The target is a LIM zinc-binding domain-containing protein from Bacillales.

Target sequence: MDVNKKWLSIPKEFRSQLRKNVFCTKCKDAVTIESFTIEDHQFGIVLHGKCQQCGHEVARVVEAE

Starting nanobody, numbered sequentially along the chain: EVQLVESGGGLVQPGGSLRLSCAASGRTIDTFSMAWYRQAPGKGRELVAGIDIFALAIYADSVKGRFTISRDNAKNTLYLQMNSLRPEDTAVYYCVAREGRGQTVVFSASAKLGYWGQGTLVTVSS

The two are predicted to dock like this:
Amino acid sequence: MDVNKKWLSIPKEFRSQLRKNVFCTKCKDAVTIESFTIEDHQFGIVLHGKCQQCGHEVARVVEAE
Amino acid sequence: EVQLVESGGGLVQPGGSLRLSCAASGRTIDTFSMAWYRQAPGKGRELVAGIDIFALAIYADSVKGRFTISRDNAKNTLYLQMNSLRPEDTAVYYCVAREGRGQTVVFSASAKLGYWGQGTLVTVSS
Repeated sequence: MDVNKKWLSIPKEFRSQLRKNVFCTKCKDAVTIESFTIEDHQFGIVLHGKCQQCGHEVARVVEAE
Repeated sequence: EVQLVESGGGLVQPGGSLRLSCAASGRTIDTFSMAWYRQAPGKGRELVAGIDIFALAIYADSVKGRFTISRDNAKNTLYLQMNSLRPEDTAVYYCVAREGRGQTVVFSASAKLGYWGQGTLVTVSS
């Protein structure tokens, strides 16, 4: 399955939260992930992008099968 | 190996509150992403709330504002505080743990993707 389709198969209510509660190690707080790409992962996907506040690289693993 | 045991379920009137606990043993949960799932009679399992290793939580819209997931790594325990309970919250509630690599959220109901407890029944009825 296409990684974009895997992401869109997650209900919208969870997708919104998954974007907004990414941990940024520089800010030491939950941040919104910006400019993210979606990559394949053994049991799901990884969102790779940047912290909206400081630009530091952040990632979010989402496991779904 | 990790064993998970849920407790705190029971019969409660609409509008009431319950606090579910999930005691973990075998390994510490500090590197685990954890979640509560529920299964109502005749329905599939659905994600209620998840929490990652940084204690960042997500919730199903149906419980947001009423339920709070939390973790106490020192006590090796996951909690679900359930307030303003409704009849539609009636279900068996399951604790799930999966060792995460970074910020992981578990959406899979597959037994292959983590450790599952045996469940605790919550009945909300007048």

All structures and binding outcomes here are computer predictions, not measurements.

## Variant 1: positions 104 and 105

Changing Thr104 to Trp and Val105 to Arg in the binder's CDR3 is predicted to be very harmful. In the starting design, Thr104 rests against target Glu63, while Val105 touches target Leu18 and pairs its backbone with Val61 and Glu63. The variant has no reliable placement, perhaps because bulk and charge disrupt that pairing. The starting design remains the template, the best so far and the base for further changes.

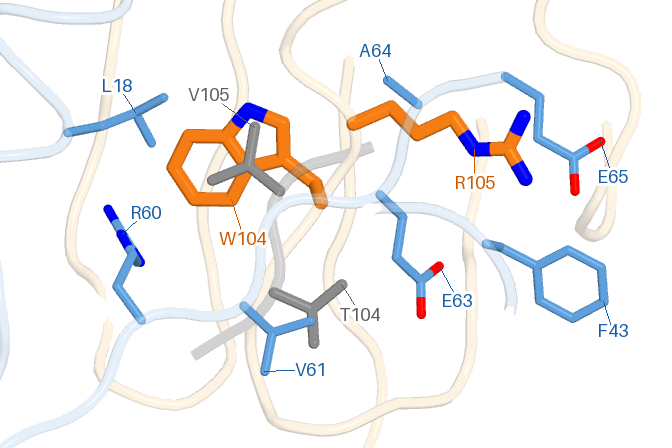
Val105 to Arg and Thr104 to Trp, overlaid on the template's pose near target Leu18, Val61 and Glu63, with old side chains gray, new ones orange and target residues blue. In every panel, a dashed line is a polar contact in that particular model; the description keeps to bonds found in a majority of the models.

## Variant 2: positions 58 and 111

With Ile58 to Leu in CDR2 and Ala111 to Gly in CDR3, computed binding goes up sharply. Leu58 keeps the contacts with Phe14 and Gln17 on the target's helix but loses Leu18. Ala111 had no stable partner, whereas the Gly111 backbone hydrogen-bonds to target Glu65, which binder Phe107 and Lys112 now also reach. Glycine's flexibility may let the loop settle there, though the two changes cannot be separated. Both enter the template.

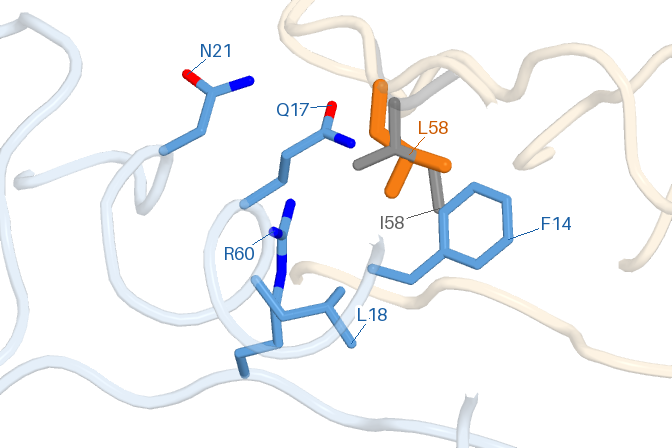
Ile58 to Leu, beside target Phe14, Gln17 and Leu18.

## Variant 3: positions 111 and 113

Gly111 to Ala with Leu113 to Asp, both in CDR3, is predicted to be strongly deleterious. In the template, Gly111 bonds to target Glu65, and Leu113 lies against target Phe43, Glu63, Ala64 and Glu65. No convincing complex emerges. Since the starting design docks with Ala111, the likelier cause is an aspartate placed beside two glutamates.

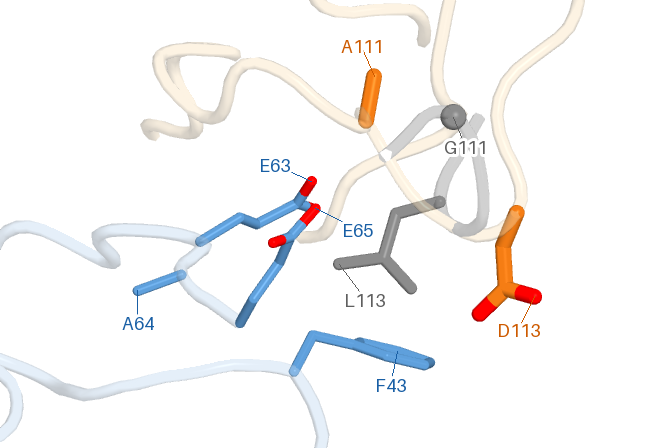
Leu113 to Asp and Gly111 to Ala, near target Phe43, Glu63 and Glu65.

## Variant 4: positions 105, 106 and 108

Val105 to Tyr, Val106 to Asp and Ser108 to Phe in CDR3 make the nanobody far less likely to bind, by the model. Val105 normally fits against target Leu18 and Val62, Val106 grazes Glu63, and Ser108 hydrogen-bonds to Glu65. The new pose is uncertain, but crowding at 105, charge repulsion at 106 and the lost hydroxyl at 108 could all contribute.

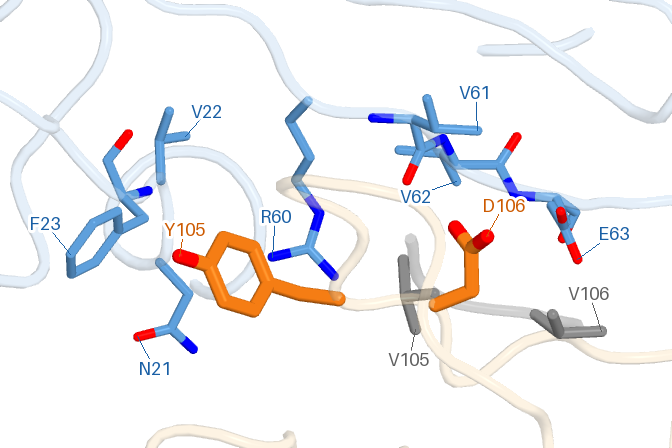
Val105 to Tyr and Val106 to Asp, by target Val61, Val62 and Glu63.

## Variant 5: positions 103 and 105

After Gln103 to Asp and Val105 to Met in CDR3, computed binding goes down. Gln103 hydrogen-bonds to the backbone of target Asn21 and Phe23; the shorter aspartate, with no side-chain donor, loses both bonds. Met105 still touches target Leu18 but trades Val62 for Arg60. Backbone pairing survives at both positions, suggesting that the cost lies in side-chain fit.

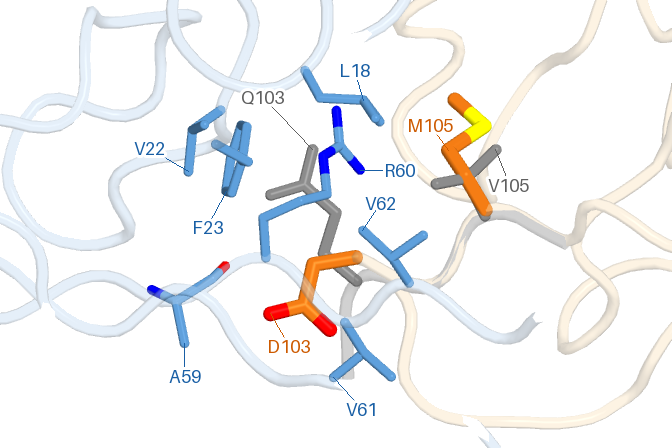
Gln103 to Asp and Val105 to Met, among target Leu18, Phe23, Arg60 and Val62.

## Variant 6: positions 57 and 58

Ala57 to Pro with Leu58 to Tyr in CDR2 is predicted to be helpful. Pro57 preserves the backbone hydrogen bond to target Asn21, and Tyr58 reaches target Leu18 as well as Phe14 and Gln17. Farther away, binder Ala109 and Leu113 gain backbone bonds to target Glu65. The ring may cover the helix better, and proline may stiffen CDR2. This pair is carried forward in the template.

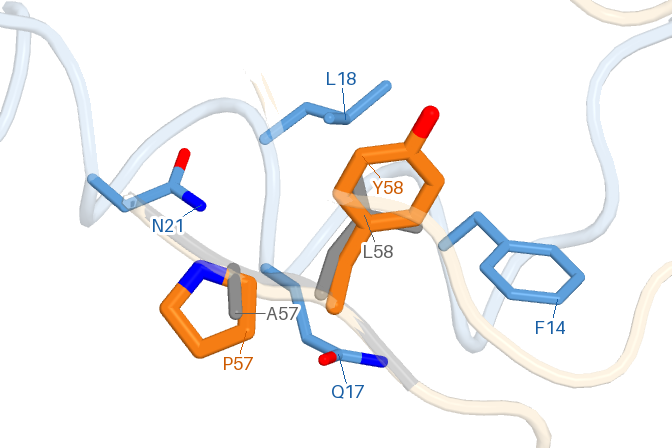
Leu58 to Tyr and Ala57 to Pro, with target Phe14, Gln17, Leu18 and Asn21.

## Variant 7: positions 107, 108 and 113

The CDR3 changes Phe107 to Lys, Ser108 to Asn and Leu113 to Lys send computed binding down steeply. Phe107 ordinarily occupies a hydrophobic patch formed by target Ile10, Phe14, Leu18, Val62 and Ala64, while Ser108 bonds to Glu65 and Leu113 covers Phe43. The model finds no dependable pose. Despite the nearby glutamates, lysines are probably poor substitutes for this nonpolar packing.

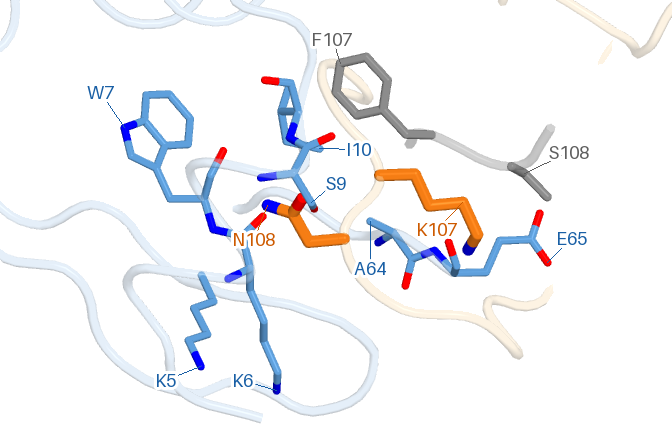
Phe107 to Lys and Ser108 to Asn, overlaid on the template's pose near target Ile10, Ala64 and Glu65.

## Variant 8: positions 105 and 106

Val105 to Leu with Val106 to Ala is predicted to be very harmful. These valines sit where CDR3 runs alongside the target strand from Val61 to Glu63, and without them the docking becomes unreliable. Both replacements are nonpolar, so hydrophobicity alone seems insufficient. Valine branches at its beta carbon and favors an extended backbone more than leucine or alanine does, which may matter here.

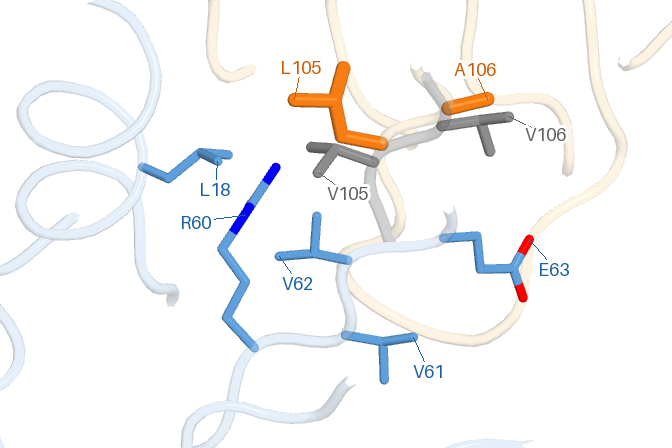
Val105 to Leu and Val106 to Ala, beside target Leu18, Val62 and Glu63.

## Variant 9: positions 103 and 107

With Gln103 to Asn and Phe107 to Ile, the nanobody is much less likely to bind, by the model. Asn103 still bonds to the backbone of target Phe23 but exchanges Asn21 for Ala59. Ile107 retains target Leu18 and Val62 while losing Ile10, Phe14, Ala64 and the backbone pairing with Glu65. An underfilled hydrophobic patch is a plausible explanation, though the shorter amide may share the blame.

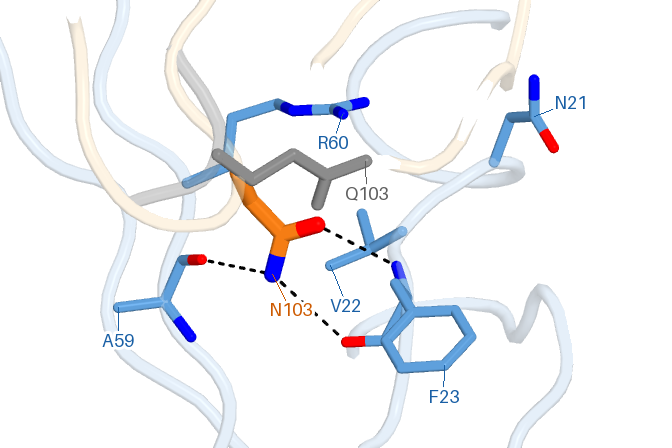
Gln103 to Asn, with target Asn21, Phe23 and Ala59.

## Variant 10: positions 59 and 106

Changing Tyr59 to Val in CDR2 and Val106 to Lys in CDR3 is predicted to be strongly deleterious, and leaves the pose unresolved. Tyr59 bonds to target Gln17 only through its backbone, and Val106 merely brushes target Glu63. These contacts do not explain so large a loss.

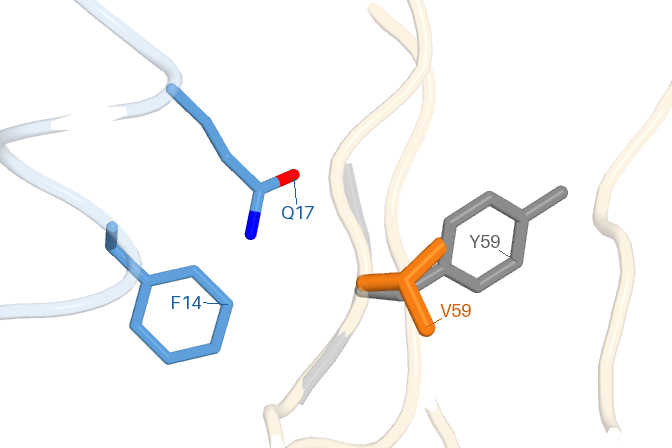
Tyr59 to Val, near target Phe14 and Gln17.

## Variant 11: positions 52 and 105

Asp52 to Gln in CDR2, together with Val105 to Gly, takes computed binding far down. Neutral glutamine cannot reproduce Asp52's salt bridge to target Arg60, and glycine has no side chain to set against target Leu18 and Val62. Either loss could be why no credible complex forms.

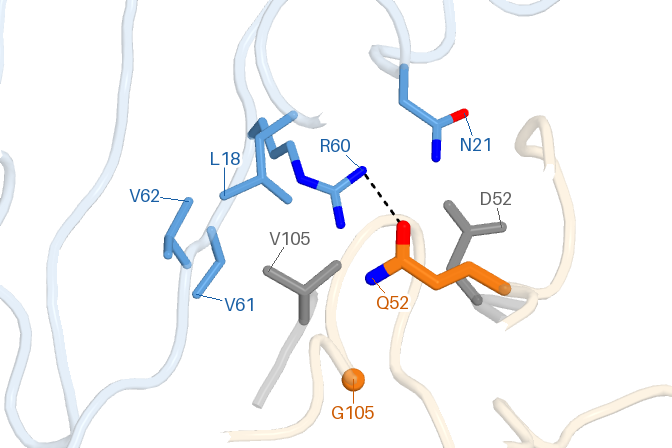
Val105 to Gly and Asp52 to Gln, around target Leu18, Arg60 and Val62.

## Variant 12: positions 58 and 108

Tyr58 to Arg with Ser108 to Gly is predicted to be highly harmful. The first removes the ring lying on target Phe14, Gln17 and Leu18, and the second removes the hydroxyl next to target Glu65. The model cannot place this variant with confidence, possibly because two separate parts of the interface weaken together.

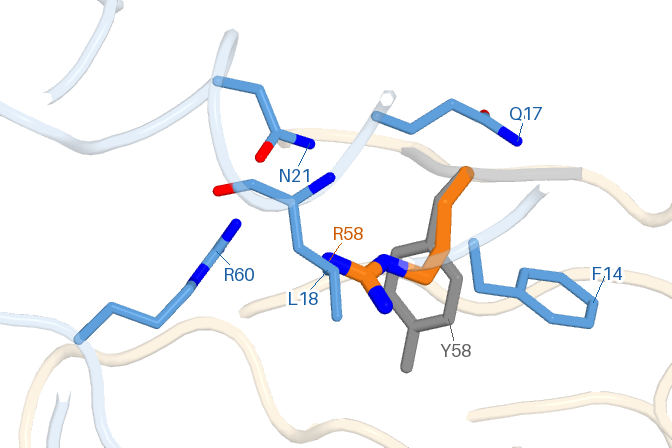
Tyr58 to Arg, overlaid on the template's pose beside target Phe14, Gln17 and Leu18.

## Variant 13: positions 98 and 113

With Arg98 to Tyr and Leu113 to Tyr, near opposite ends of CDR3, computed binding drops a long way. Arg98's salt bridge to target Glu63 disappears, and Tyr98 finds no lasting contact. Tyr113 keeps only target Glu65, giving up Phe43, Glu63 and Ala64. Binder Tyr58 and Gln103 also lose contacts, so the rings may be shifting the wider interface.

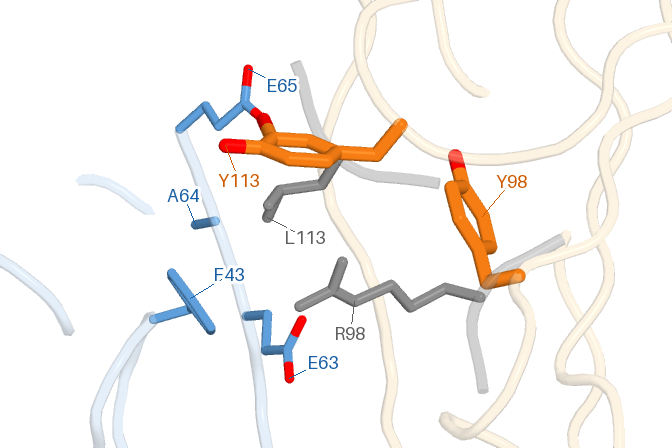
Leu113 to Tyr and Arg98 to Tyr, by target Phe43, Glu63 and Glu65.

## Variant 14: positions 105 and 112

Val105 to Ile and Lys112 to Arg in CDR3 leave the nanobody far less likely to bind, by the model. Ile105 keeps its backbone pairing but touches target Arg60 instead of Val62, and binder Leu113 loses target Phe43. Arg112 adds a salt bridge to target Glu65, which apparently cannot make up for the altered packing.

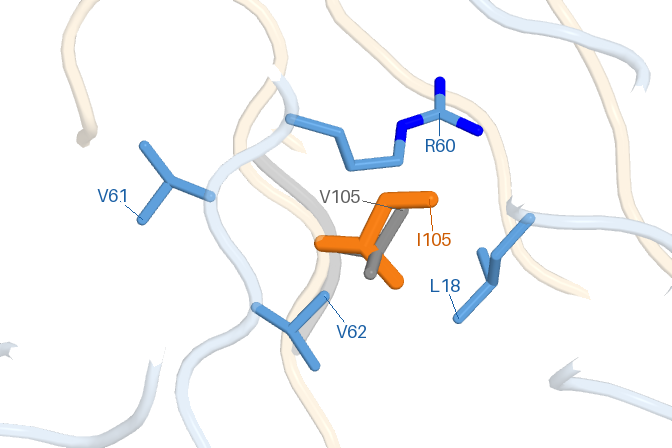
Val105 to Ile, among target Leu18, Arg60 and Val62.

## Variant 15: positions 105 and 109

Val105 to Ile, now with Ala109 to Gly in CDR3, is predicted to be strongly deleterious. Both positions keep their contacts, and only the contact of binder Tyr58 with target Leu18 is lost, which hardly explains the size of the effect. Isoleucine is common to this variant and the previous one, hinting that its shape suits position 105 poorly, though neither tests it alone.

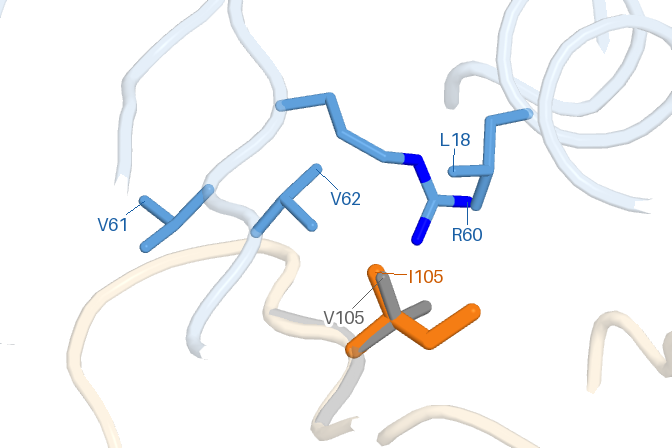
Val105 to Ile, with target Leu18, Val61 and Val62.

## Variant 16: positions 98, 104 and 109

Arg98 to Lys, Thr104 to Ser and Ala109 to Ser in CDR3 are together predicted to be beneficial. Lys98 keeps the salt bridge to target Glu63 and adds packing against that residue and Phe43. Ser104 stays on target Val61 but leaves Glu63, and Ser109 retains the backbone bond to target Glu65. Binder Ser108 and Leu113 each give up some contact with Glu65. A closer fit at 98 may explain the gain, but the changes are not isolated. All three join the template.

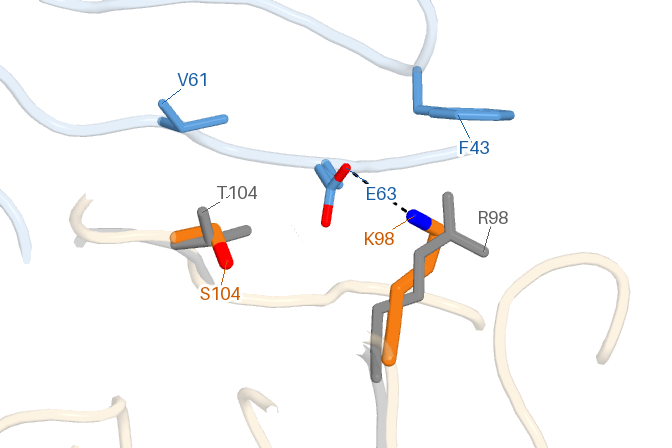
Arg98 to Lys and Thr104 to Ser, near target Phe43, Val61 and Glu63.

## Variant 17: positions 98 and 103

Following Lys98 to Asn and Gln103 to Trp, computed binding goes down sharply, and no trustworthy pose remains. Asparagine lacks the charge that paired with target Glu63. Tryptophan is probably too bulky to take over glutamine's hydrogen bonds to the backbone of target Asn21 and Phe23.

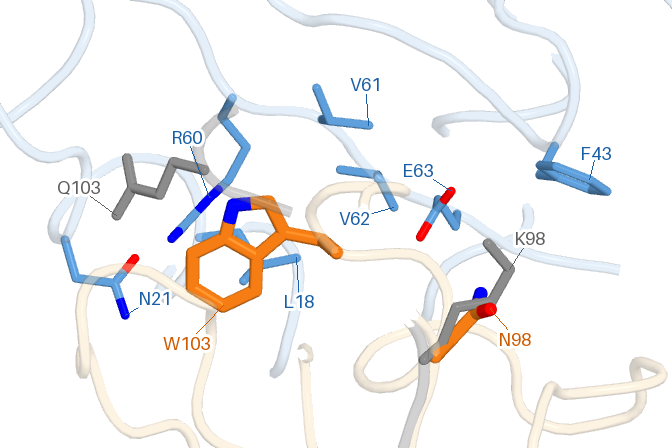
Gln103 to Trp and Lys98 to Asn, overlaid on the template's pose near target Asn21, Arg60 and Glu63.

## Variant 18: positions 58, 104 and 105

Tyr58 to Leu, Ser104 to Asn and Val105 to Glu are predicted to be very harmful, with no well-defined complex. Leu58 was compatible with docking in an earlier template, so suspicion falls mainly on Glu105, which would bring a charge against target Leu18 and Val62. Asn104 may also disturb the contact with target Val61.

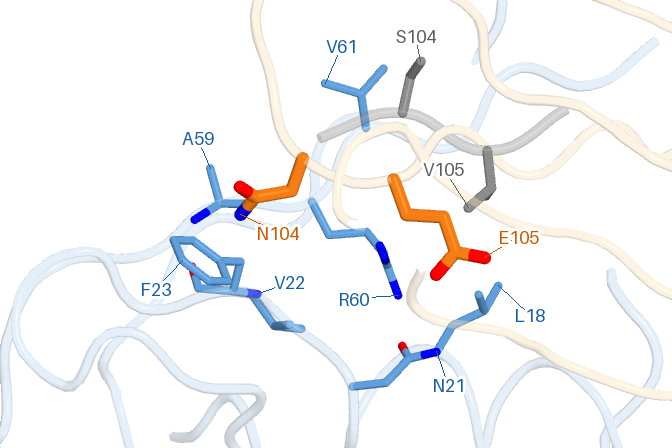
Val105 to Glu and Ser104 to Asn, overlaid on the template's pose by target Leu18, Arg60 and Val61.

## Variant 19: positions 101, 108 and 113

With Arg101 to Tyr, Ser108 to Lys and Leu113 to Ile in CDR3, the nanobody is much less likely to bind, by the model. Its placement is uncertain. Arg101 only skims target Val61, so the likelier costs are losing Ser108's hydrogen bond to target Glu65 and reshaping the side chain that covers target Phe43. The template stands.

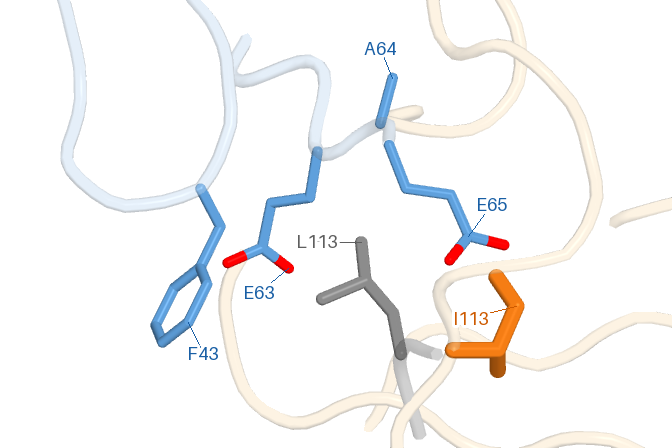
Leu113 to Ile, overlaid on the template's pose beside target Phe43, Glu63, Ala64 and Glu65.

## The resulting design

Variant 16 is the best overall and is predicted to be far more likely to bind than the starting design. Its differences from the start are Ala57 to Pro, Ile58 to Tyr, Arg98 to Lys, Thr104 to Ser, Ala109 to Ser and Ala111 to Gly.

Final sequence: EVQLVESGGGLVQPGGSLRLSCAASGRTIDTFSMAWYRQAPGKGRELVAGIDIFALPYYADSVKGRFTISRDNAKNTLYLQMNSLRPEDTAVYYCVAKEGRGQSVVFSSSGKLGYWGQGTLVTVSS

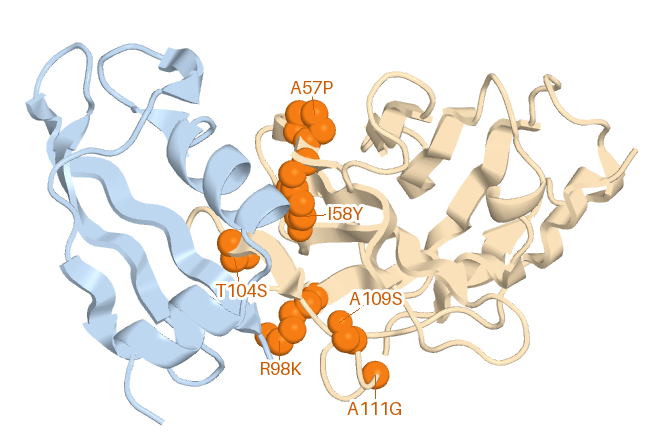
The whole final complex, with the target pale blue, the binder pale orange and side chains that differ from the start as orange spheres.

## What this target wants

The predictions favor a CDR3 that pairs its backbone with target Val61, Glu63 and Glu65 and carries closely fitting side chains. Binder Gln103 offers an amide to the backbone of target Asn21 and Phe23, Val105 sets a compact nonpolar group against Leu18 and Val62, and Phe107 fills the hydrophobic patch between helix and strand. Every variant replacing one of these three lowers computed binding, although changes always come in combination, so individual preferences remain inferences.

Around the target's acidic end, the model favors a positive charge at binder position 98 for Glu63, leucine at 113 against Phe43, and small residues such as Ser108, Ser109 and Gly111 in a loop that hydrogen-bonds to Glu65. In CDR2, it favors Pro57 with an aromatic Tyr58 across the target helix, and an acidic Asp52 opposite target Arg60.

The predictions argue against charges at binder positions 58, 105, 107 and 113, and against large rings at 98, 103 to 105, 108 and 113. Even conservative swaps at 105, 107 and 113 appear in variants with much lower computed binding, so the shape of these nonpolar side chains is worth preserving along with their hydrophobicity.